# Tuning an antibody against a Collinsella HTH domain

The target is an HTH araC/xylS-type domain-containing protein from Collinsella.

Target sequence: MLADLCAALITHLIRSNEPDIASQESVKKDSELVGRIHEYVAQHYREGRLSALADELGYDTSYLSAYIKRETAHTFKQLVNEERMRHAIRMLRNSQEPIYKIAQNVGISNLTQFYRRFHEYAGMTPQEYRTSPLR

Starting antibody Fv, numbered sequentially along each chain: VH: EVQLQESGPSLVKPSQTLSLTCSVTGDSVTRGVWSWIRKFPGNKLEYMGYIDQDGNTRYHPSLKSRISITRDTSKNQYYLQLNSVTTEDTATYYCARFNVNYWGQGTSVTVSS VL: DIVLTQSPATLSVTPGDSVSLSCRASQSVEDFVHWYQQKSHESPRLLIKYADESMSGIPSRFSGSGSGTDFTLSINSVETEDFGMYFCQQVYKSPYTFGGGTKLEIK

Predicted complex (target, then binder):
Amino acid sequence: MLADLCAALITHLIRSNEPDIASQESVKKDSELVGRIHEYVAQHYREGRLSALADELGYDTSYLSAYIKRETAHTFKQLVNEERMRHAIRMLRNSQEPIYKIAQNVGISNLTQFYRRFHEYAGMTPQEYRTSPLR
Amino acid sequence: EVQLQESGPSLVKPSQTLSLTCSVTGDSVTRGVWSWIRKFPGNKLEYMGYIDQDGNTRYHPSLKSRISITRDTSKNQYYLQLNSVTTEDTATYYCARFNVNYWGQGTSVTVSS
Amino acid sequence: DIVLTQSPATLSVTPGDSVSLSCRASQSVEDFVHWYQQKSHESPRLLIKYADESMSGIPSRFSGSGSGTDFTLSINSVETEDFGMYFCQQVYKSPYTFGGGTKLEIK
Repeated sequence: MLADLCAALITHLIRSNEPDIASQESVKKDSELVGRIHEYVAQHYREGRLSALADELGYDTSYLSAYIKRETAHTFKQLVNEERMRHAIRMLRNSQEPIYKIAQNVGISNLTQFYRRFHEYAGMTPQEYRTSPLR
Repeated sequence: EVQLQESGPSLVKPSQTLSLTCSVTGDSVTRGVWSWIRKFPGNKLEYMGYIDQDGNTRYHPSLKSRISITRDTSKNQYYLQLNSVTTEDTATYYCARFNVNYWGQGTSVTVSS
Repeated sequence: DIVLTQSPATLSVTPGDSVSLSCRASQSVEDFVHWYQQKSHESPRLLIKYADESMSGIPSRFSGSGSGTDFTLSINSVETEDFGMYFCQQVYKSPYTFGGGTKLEIK
């Protein structure tokens, strides 16, 4: 009787002190998943779609949408837009390409929408950005 | 949830420097355009300037000689420094994210002898 | 500096009325006008950006229109929580200036 109780208690203590392997694997998987999302955005900012990313990763689109918002504080569309704007800034600084071609190159066909999104991102119009002194 | 909160003195003497801090949680100050705006007595609003995601700044021309906006990315804060204040700088000061609906609650600053 | 003139300065209405607030720019600002609401002791609240884009969570009774120099904020069927100050801001050319505001008050 006493030996059986000691064995049960020792077994319980060992199991309760084991690291939570499922939790560690879940944290590692989440870290890797965030990295894959950012990689997809960096490679596919021109044409990428959330549904295509979800298919590639094997997730439901609604689940992945909520996951991205929770983990990055941004929607997939916001991440794509930020990448497009970073590329637009480089083209404005490093070339004389017409603004409408820059918009097309970063995947934005509507020029009015490009001007508004750029203005949101940079605080000024693309034309003003190109003519402003560099810092 | 993104939150902004201003902190700093409520009373500053003329000729001194006004220093305010905006503490940001829920987003990074390295993303987007972060502004300072003030409201004078009589409901007049003034856009003072901003710091963008790359650390570049832009200031209201009338303030250019005495304003500085800086950030500390490790603390996720950005700052307003306004030198050589006068009683005309008495206002409520707000930090805000440009073009989105993220505002601090505002901090009242009085410049008086 | 680009001057924004808001009219009227004060607008007294009964709940349920529909109203329009005017903002006129001293030169063309294309569609780079934002509309804000500010209630007593609160921070400004962005309602409409770029003349006509409603912010998320803003009641559908608020809408914006205009381009160039003439801009309008419309409120269909005003509710008691809508009273307060309304400001327009041009974000076309620095310095980004605000209008003087319209006070919306319940009659």

All the structures and binding effects described here come from computer prediction, and none has been measured in a laboratory.

## 1. VL D52S

Is VL D52S likely to reinforce the interaction with the target? No, predicted binding stays about the same, and the starting design remains the running best.

In CDR-L2, VL D52 forms a salt bridge with target R116, whereas serine finds no lasting partner. VL Y50's backbone hydrogen bonding with that arginine also goes, as does a salt bridge between VH R31 and target E82. VL D31 and VL E53 still pair with the arginine, which may make another acid dispensable.

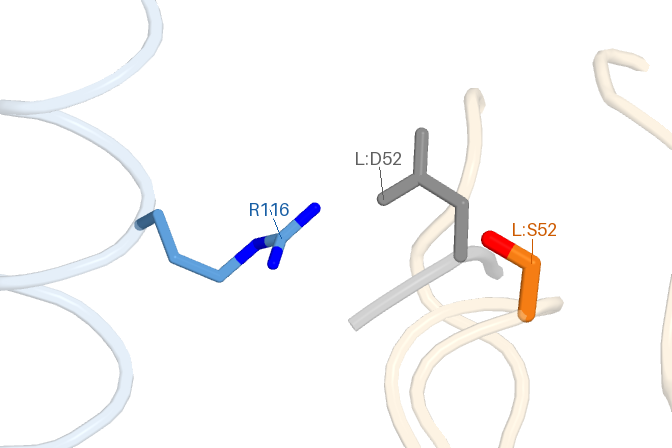
VL D52S beside target R116, with the old side chain in gray, the new one in orange and the target in blue. The close-ups each come from a single predicted structure, whose polar contacts are dashed; some don't hold up in repeat predictions, and the text doesn't count them.

## 2. VH R58D/N99T

Is it true that VH R58D/N99T and the running best bind about equally? No, the mutant is predicted to bind far worse.

VH R58, in CDR-H2, lies against target M124 and pairs with target E128. VH N99, in CDR-H3, hydrogen-bonds to target H119 and touches target E120. The mutant cannot be placed reliably, so its contacts are unknown. Aspartate may repel the target's E128, and threonine may fail to reach its histidine, but the effects cannot be separated.

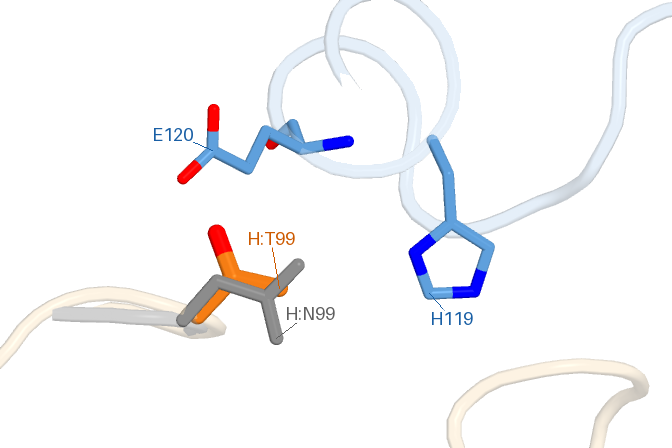
VH N99T laid onto the earlier design's pose, near target H119 and E120.

## 3. VH F98W/VL K49W

If VH F98W/VL K49W is introduced, is binding predicted to drop? Yes, steeply.

VH F98, in CDR-H3, rests against target H119 and G123, while the framework residue VL K49 forms a salt bridge with target E120. No dependable binding arrangement emerges with the tryptophans. Crowding, the missing positive charge or both could be responsible.

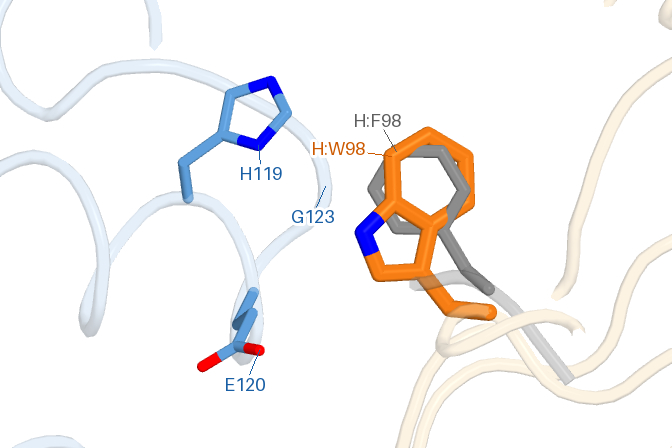
VH F98W laid onto the earlier design's pose, with target H119, E120 and G123.

## 4. VH N99K/VL V91I

Does VH N99K/VL V91I favor or disfavor binding? It strongly disfavors binding in the prediction.

Both original residues hold target H119: VH N99 through a hydrogen bond, and VL V91, in CDR-L3, through packing and a backbone hydrogen bond. Lysine might seem a good partner for nearby target E120, yet the mutant's position on the target is uncertain. Perhaps there is too little room around the histidine for one or both larger side chains.

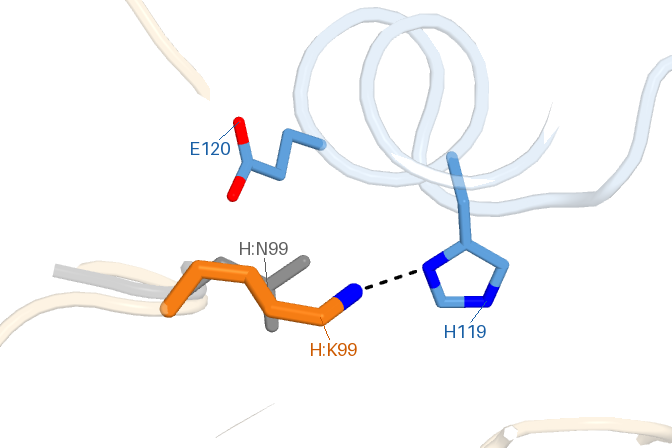
VH N99K with target H119 and E120.

## 5. VH F98L

Is VH F98L likely to strengthen the interaction? Yes, predicted binding improves, and this mutant becomes the running best.

Leucine keeps the contact with target G123 and gives up the ring's contact with target H119. Next door, VH N99 gains a hydrogen bond to that histidine's backbone, although VH Y50 lets go of target A122 and G123. A smaller side chain that is still hydrophobic may let CDR-H3 settle more comfortably.

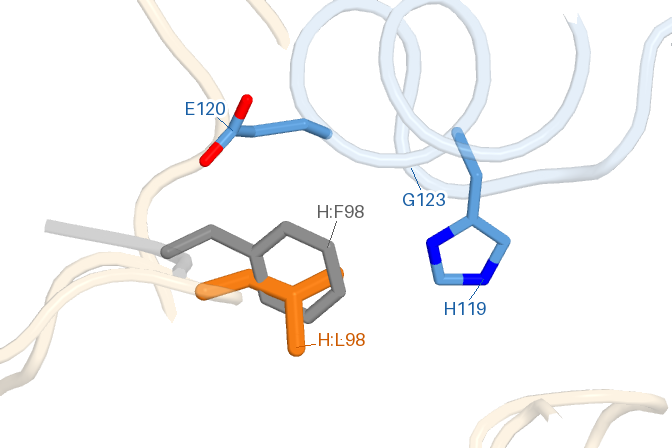
VH F98L with target H119, E120 and G123.

## 6. VH Q53F/D54G

Do VH Q53F/D54G and the running best bind about equally? No, the mutant is predicted to bind better, and both mutations are carried forward.

In CDR-H2, VH Q53 touches only target Y121. Phenylalanine spreads across target I89, Y121, A122 and Y129, a largely hydrophobic patch that suits an aromatic ring. VH D54 has no stable contact, and its glycine replacement just grazes target R135.

Elsewhere, VH R31 moves from target H74 to Y121, the VH G26 backbone takes up a hydrogen bond to that histidine, and VH R58 loses its salt bridge. The ring's packing is a plausible source of the gain, though glycine may contribute.

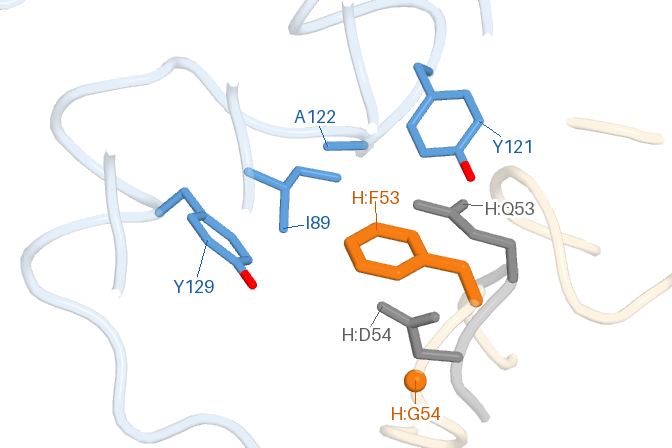
VH Q53F/D54G with target I89, Y121, A122 and Y129.

## 7. VL V91T

Suppose VL V91T is introduced: is binding expected to fall? Yes, it is predicted to fall, so valine stays.

Threonine keeps the backbone hydrogen bond to target H119 but trades valine's packing for another hydrogen bond. VH R58 regains its salt bridge, while VH G26 and VH R31 lose their new contacts. Since the two side chains are similar in size, the result suggests that nonpolar contact is worth more here than a hydroxyl.

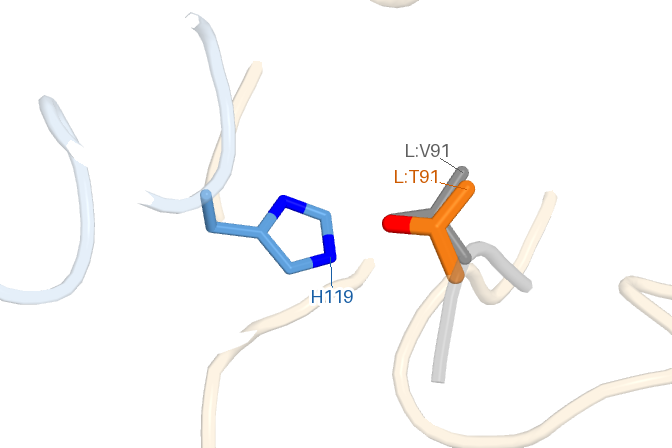
VL V91T beside target H119.

## 8. VL Y50R

Does VL Y50R help or hinder binding? It greatly hinders predicted binding.

VL Y50, in CDR-L2, nestles against target R116, H119 and E120 and hydrogen-bonds with each. Arginine holds no steady contact, and the antibody shifts on the target. Losing the ring probably dismantles this network, and a positive charge near target R116 may add repulsion.

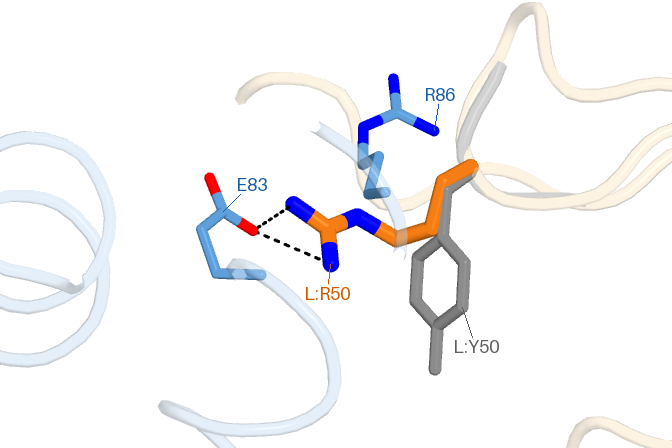
VL Y50R with target E83 and R86, the old binder laid onto the new pose.

## 9. VH F53S/L98N

Is the interaction likely to be reinforced by VH F53S/L98N? No, it is predicted to be severely undermined.

Serine loses the entire patch that VH F53 covers. Asparagine loses even the light touch of VH L98 on target E120 and G123. Some earlier contacts return, including VH R31 with target H74, without making up the difference. Both mutations replace hydrophobic side chains with polar ones, and either could be costly.

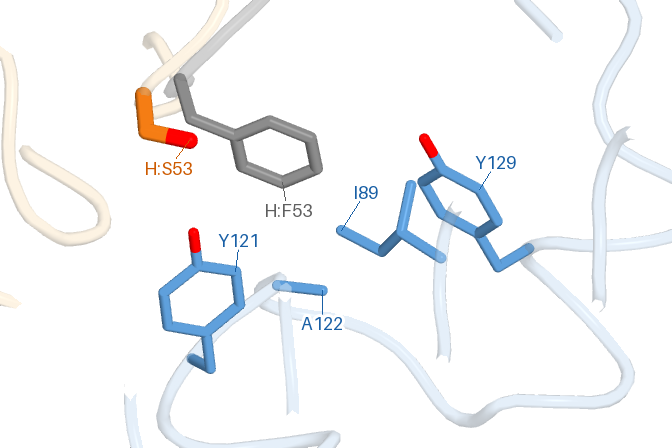
VH F53S with target I89, Y121, A122 and Y129.

## 10. VH F53K

Does VH F53K bind about as well as the running best? No, its computed binding is far worse.

Like the original glutamine, lysine reaches only target Y121, leaving target I89, A122 and Y129 behind. A new hydrogen bond from VH N56 to target R135 and a restored VH R58 salt bridge do not compensate. This single mutation isolates position 53 and supports the idea that the patch prefers a broad, uncharged surface.

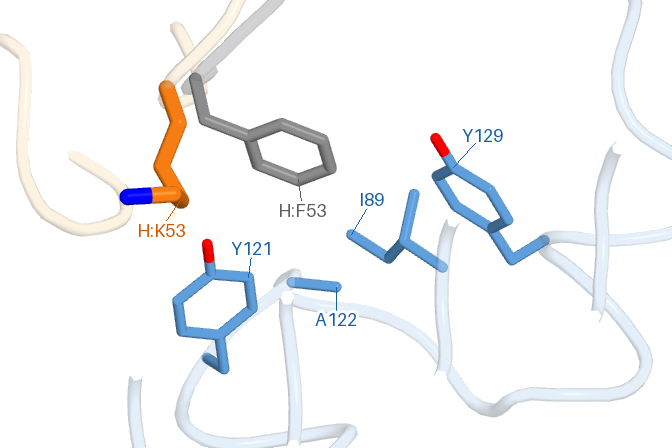
VH F53K with target I89, Y121, A122 and Y129.

## 11. VL D52E

With VL D52E in place, is binding predicted to drop? No, it is predicted to stay level, and the running best keeps aspartate.

The longer glutamate preserves the salt bridge to target R116, although the VL Y50 backbone loses its hydrogen bond to that residue. Serine is tolerated here too, so little seems to depend on this side chain.

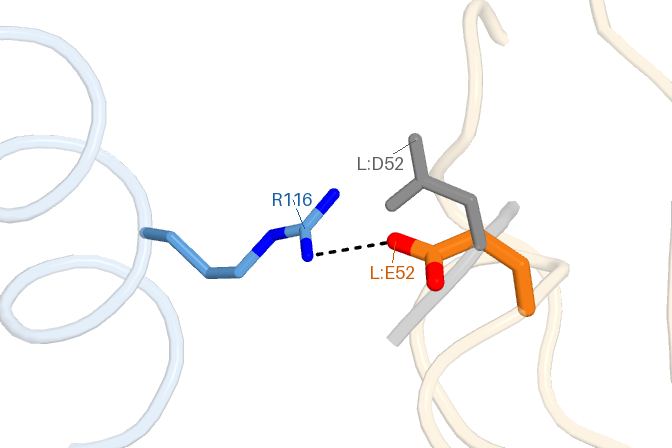
VL D52E beside target R116.

## 12. VL Y50N/Y92S

Does VL Y50N/Y92S work for or against binding? In the model, it works heavily against it.

Of VL Y50's whole network, asparagine retains only packing against target R116. In CDR-L3, VL Y92 merely brushes target E128, and serine similarly skims target H119 and G123. VH N99 also loses its bond to the target backbone. Together with VL Y50R, this points toward position 50, though the second mutation may share the cost.

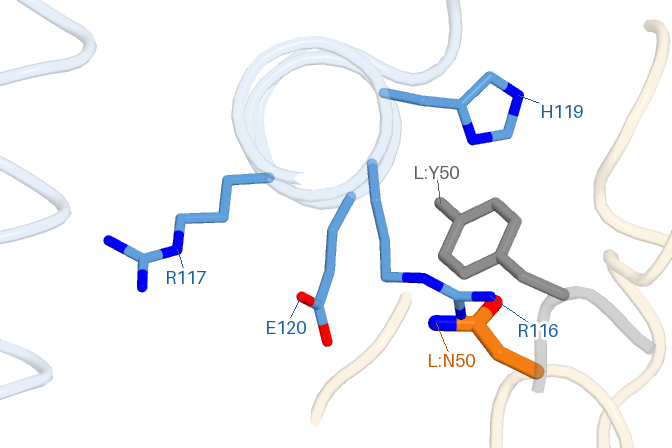
VL Y50N with target R116, R117, H119 and E120.

## 13. VH G54W/VL V91W

Is VH G54W/VL V91W likely to tighten the interaction? No, predicted binding is much weaker.

VH W54 reaches target I89 and Y129, which glycine does not. VL W91 keeps valine's contacts with target H119 and adds a hydrogen bond. These gains do not explain the result. However, the antibody shifts and VH G26 loses target H74, so the added bulk may compromise the overall fit.

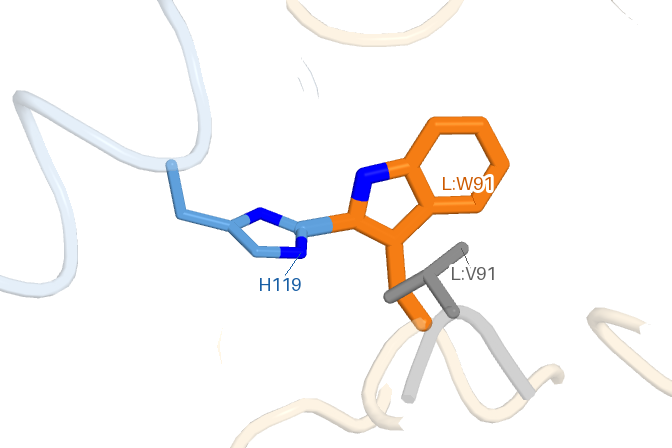
VL V91W beside target H119.

## 14. VL Y96F

Is VL Y96F about even with the running best? No, it is predicted to bind better, and it becomes the running best.

VL Y96, in CDR-L3, hydrogen-bonds to the backbone of target G123. Phenylalanine lacks the hydroxyl and only grazes that glycine, so the contacts offer no clear reason for the gain. Possibly the bond does not repay the cost of stripping water from the hydroxyl.

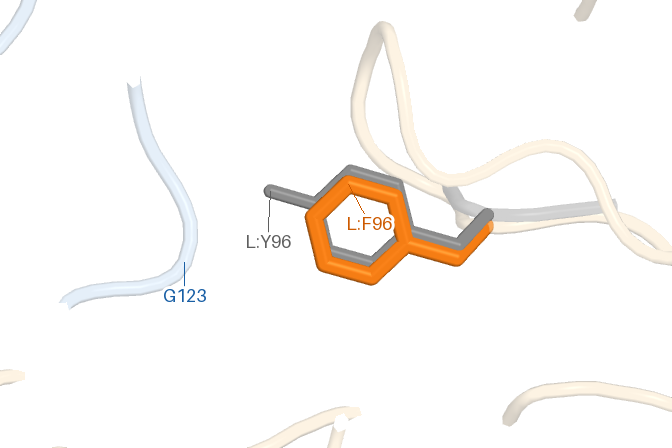
VL Y96F beside target G123.

## 15. VL F32Y/V91T

If VL F32Y/V91T is introduced, is binding expected to weaken? Yes, it is predicted to weaken, and neither mutation is kept.

In CDR-L1, tyrosine preserves VL F32's contact with target H119 and adds one with target T125. Threonine again keeps the backbone hydrogen bond to the histidine but loses valine's packing. Because VL V91T is unfavorable alone, it is the likelier cause, and the tyrosine's own effect is unresolved.

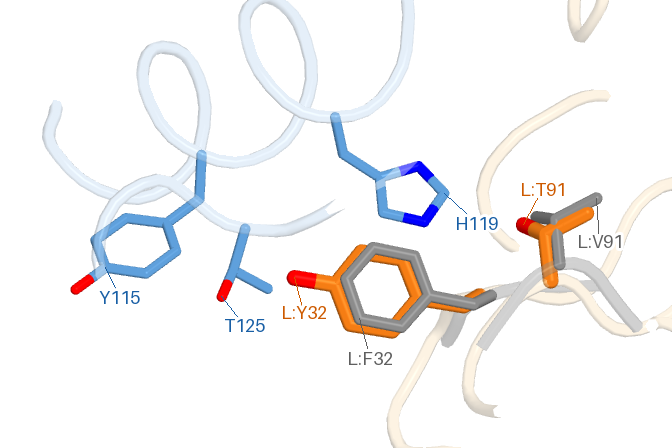
VL F32Y/V91T with target Y115, H119 and T125.

## What this target wants from a binder

The best design overall carries VH F98L, VH Q53F/D54G and VL Y96F. It is predicted to bind far better than the start, with a confidently modelled interface.

Its sequence is: VH: EVQLQESGPSLVKPSQTLSLTCSVTGDSVTRGVWSWIRKFPGNKLEYMGYIDFGGNTRYHPSLKSRISITRDTSKNQYYLQLNSVTTEDTATYYCARLNVNYWGQGTSVTVSS VL: DIVLTQSPATLSVTPGDSVSLSCRASQSVEDFVHWYQQKSHESPRLLIKYADESMSGIPSRFSGSGSGTDFTLSINSVETEDFGMYFCQQVYKSPFTFGGGTKLEIK

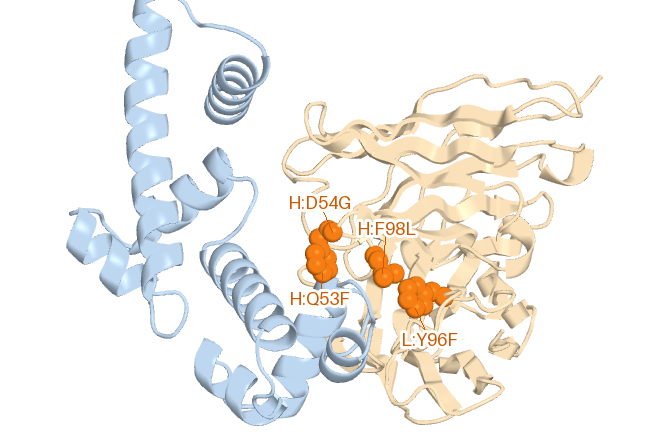
The whole final complex, with the target pale blue, the binder pale orange and the side chains that differ from the start as orange spheres.

The predictions favor a close fit around target H119 and E120: tyrosine at VL 50 for packing and hydrogen bonds, compact nonpolar valine at VL 91, and leucine at VH 98. The hydrogen-bonding VH N99 and salt-bridging VL K49 look worth keeping, though neither is changed alone. Near target G123, phenylalanine is preferred to tyrosine at VL 96.

They also favor an aromatic ring at VH 53 to cover target I89, Y121, A122 and Y129. Complementary charges complete the modelled interface, with VH R31 and VH R97 meeting target E82 and the VL acids surrounding target R116, although VL D52 appears replaceable.

The predictions discourage lysine at VH 53, threonine at VL 91 and losing the ring at VL 50, and both double-tryptophan mutants fare poorly. Against this target, well-fitted nonpolar packing appears to count for more than added bulk or an extra hydrogen bond.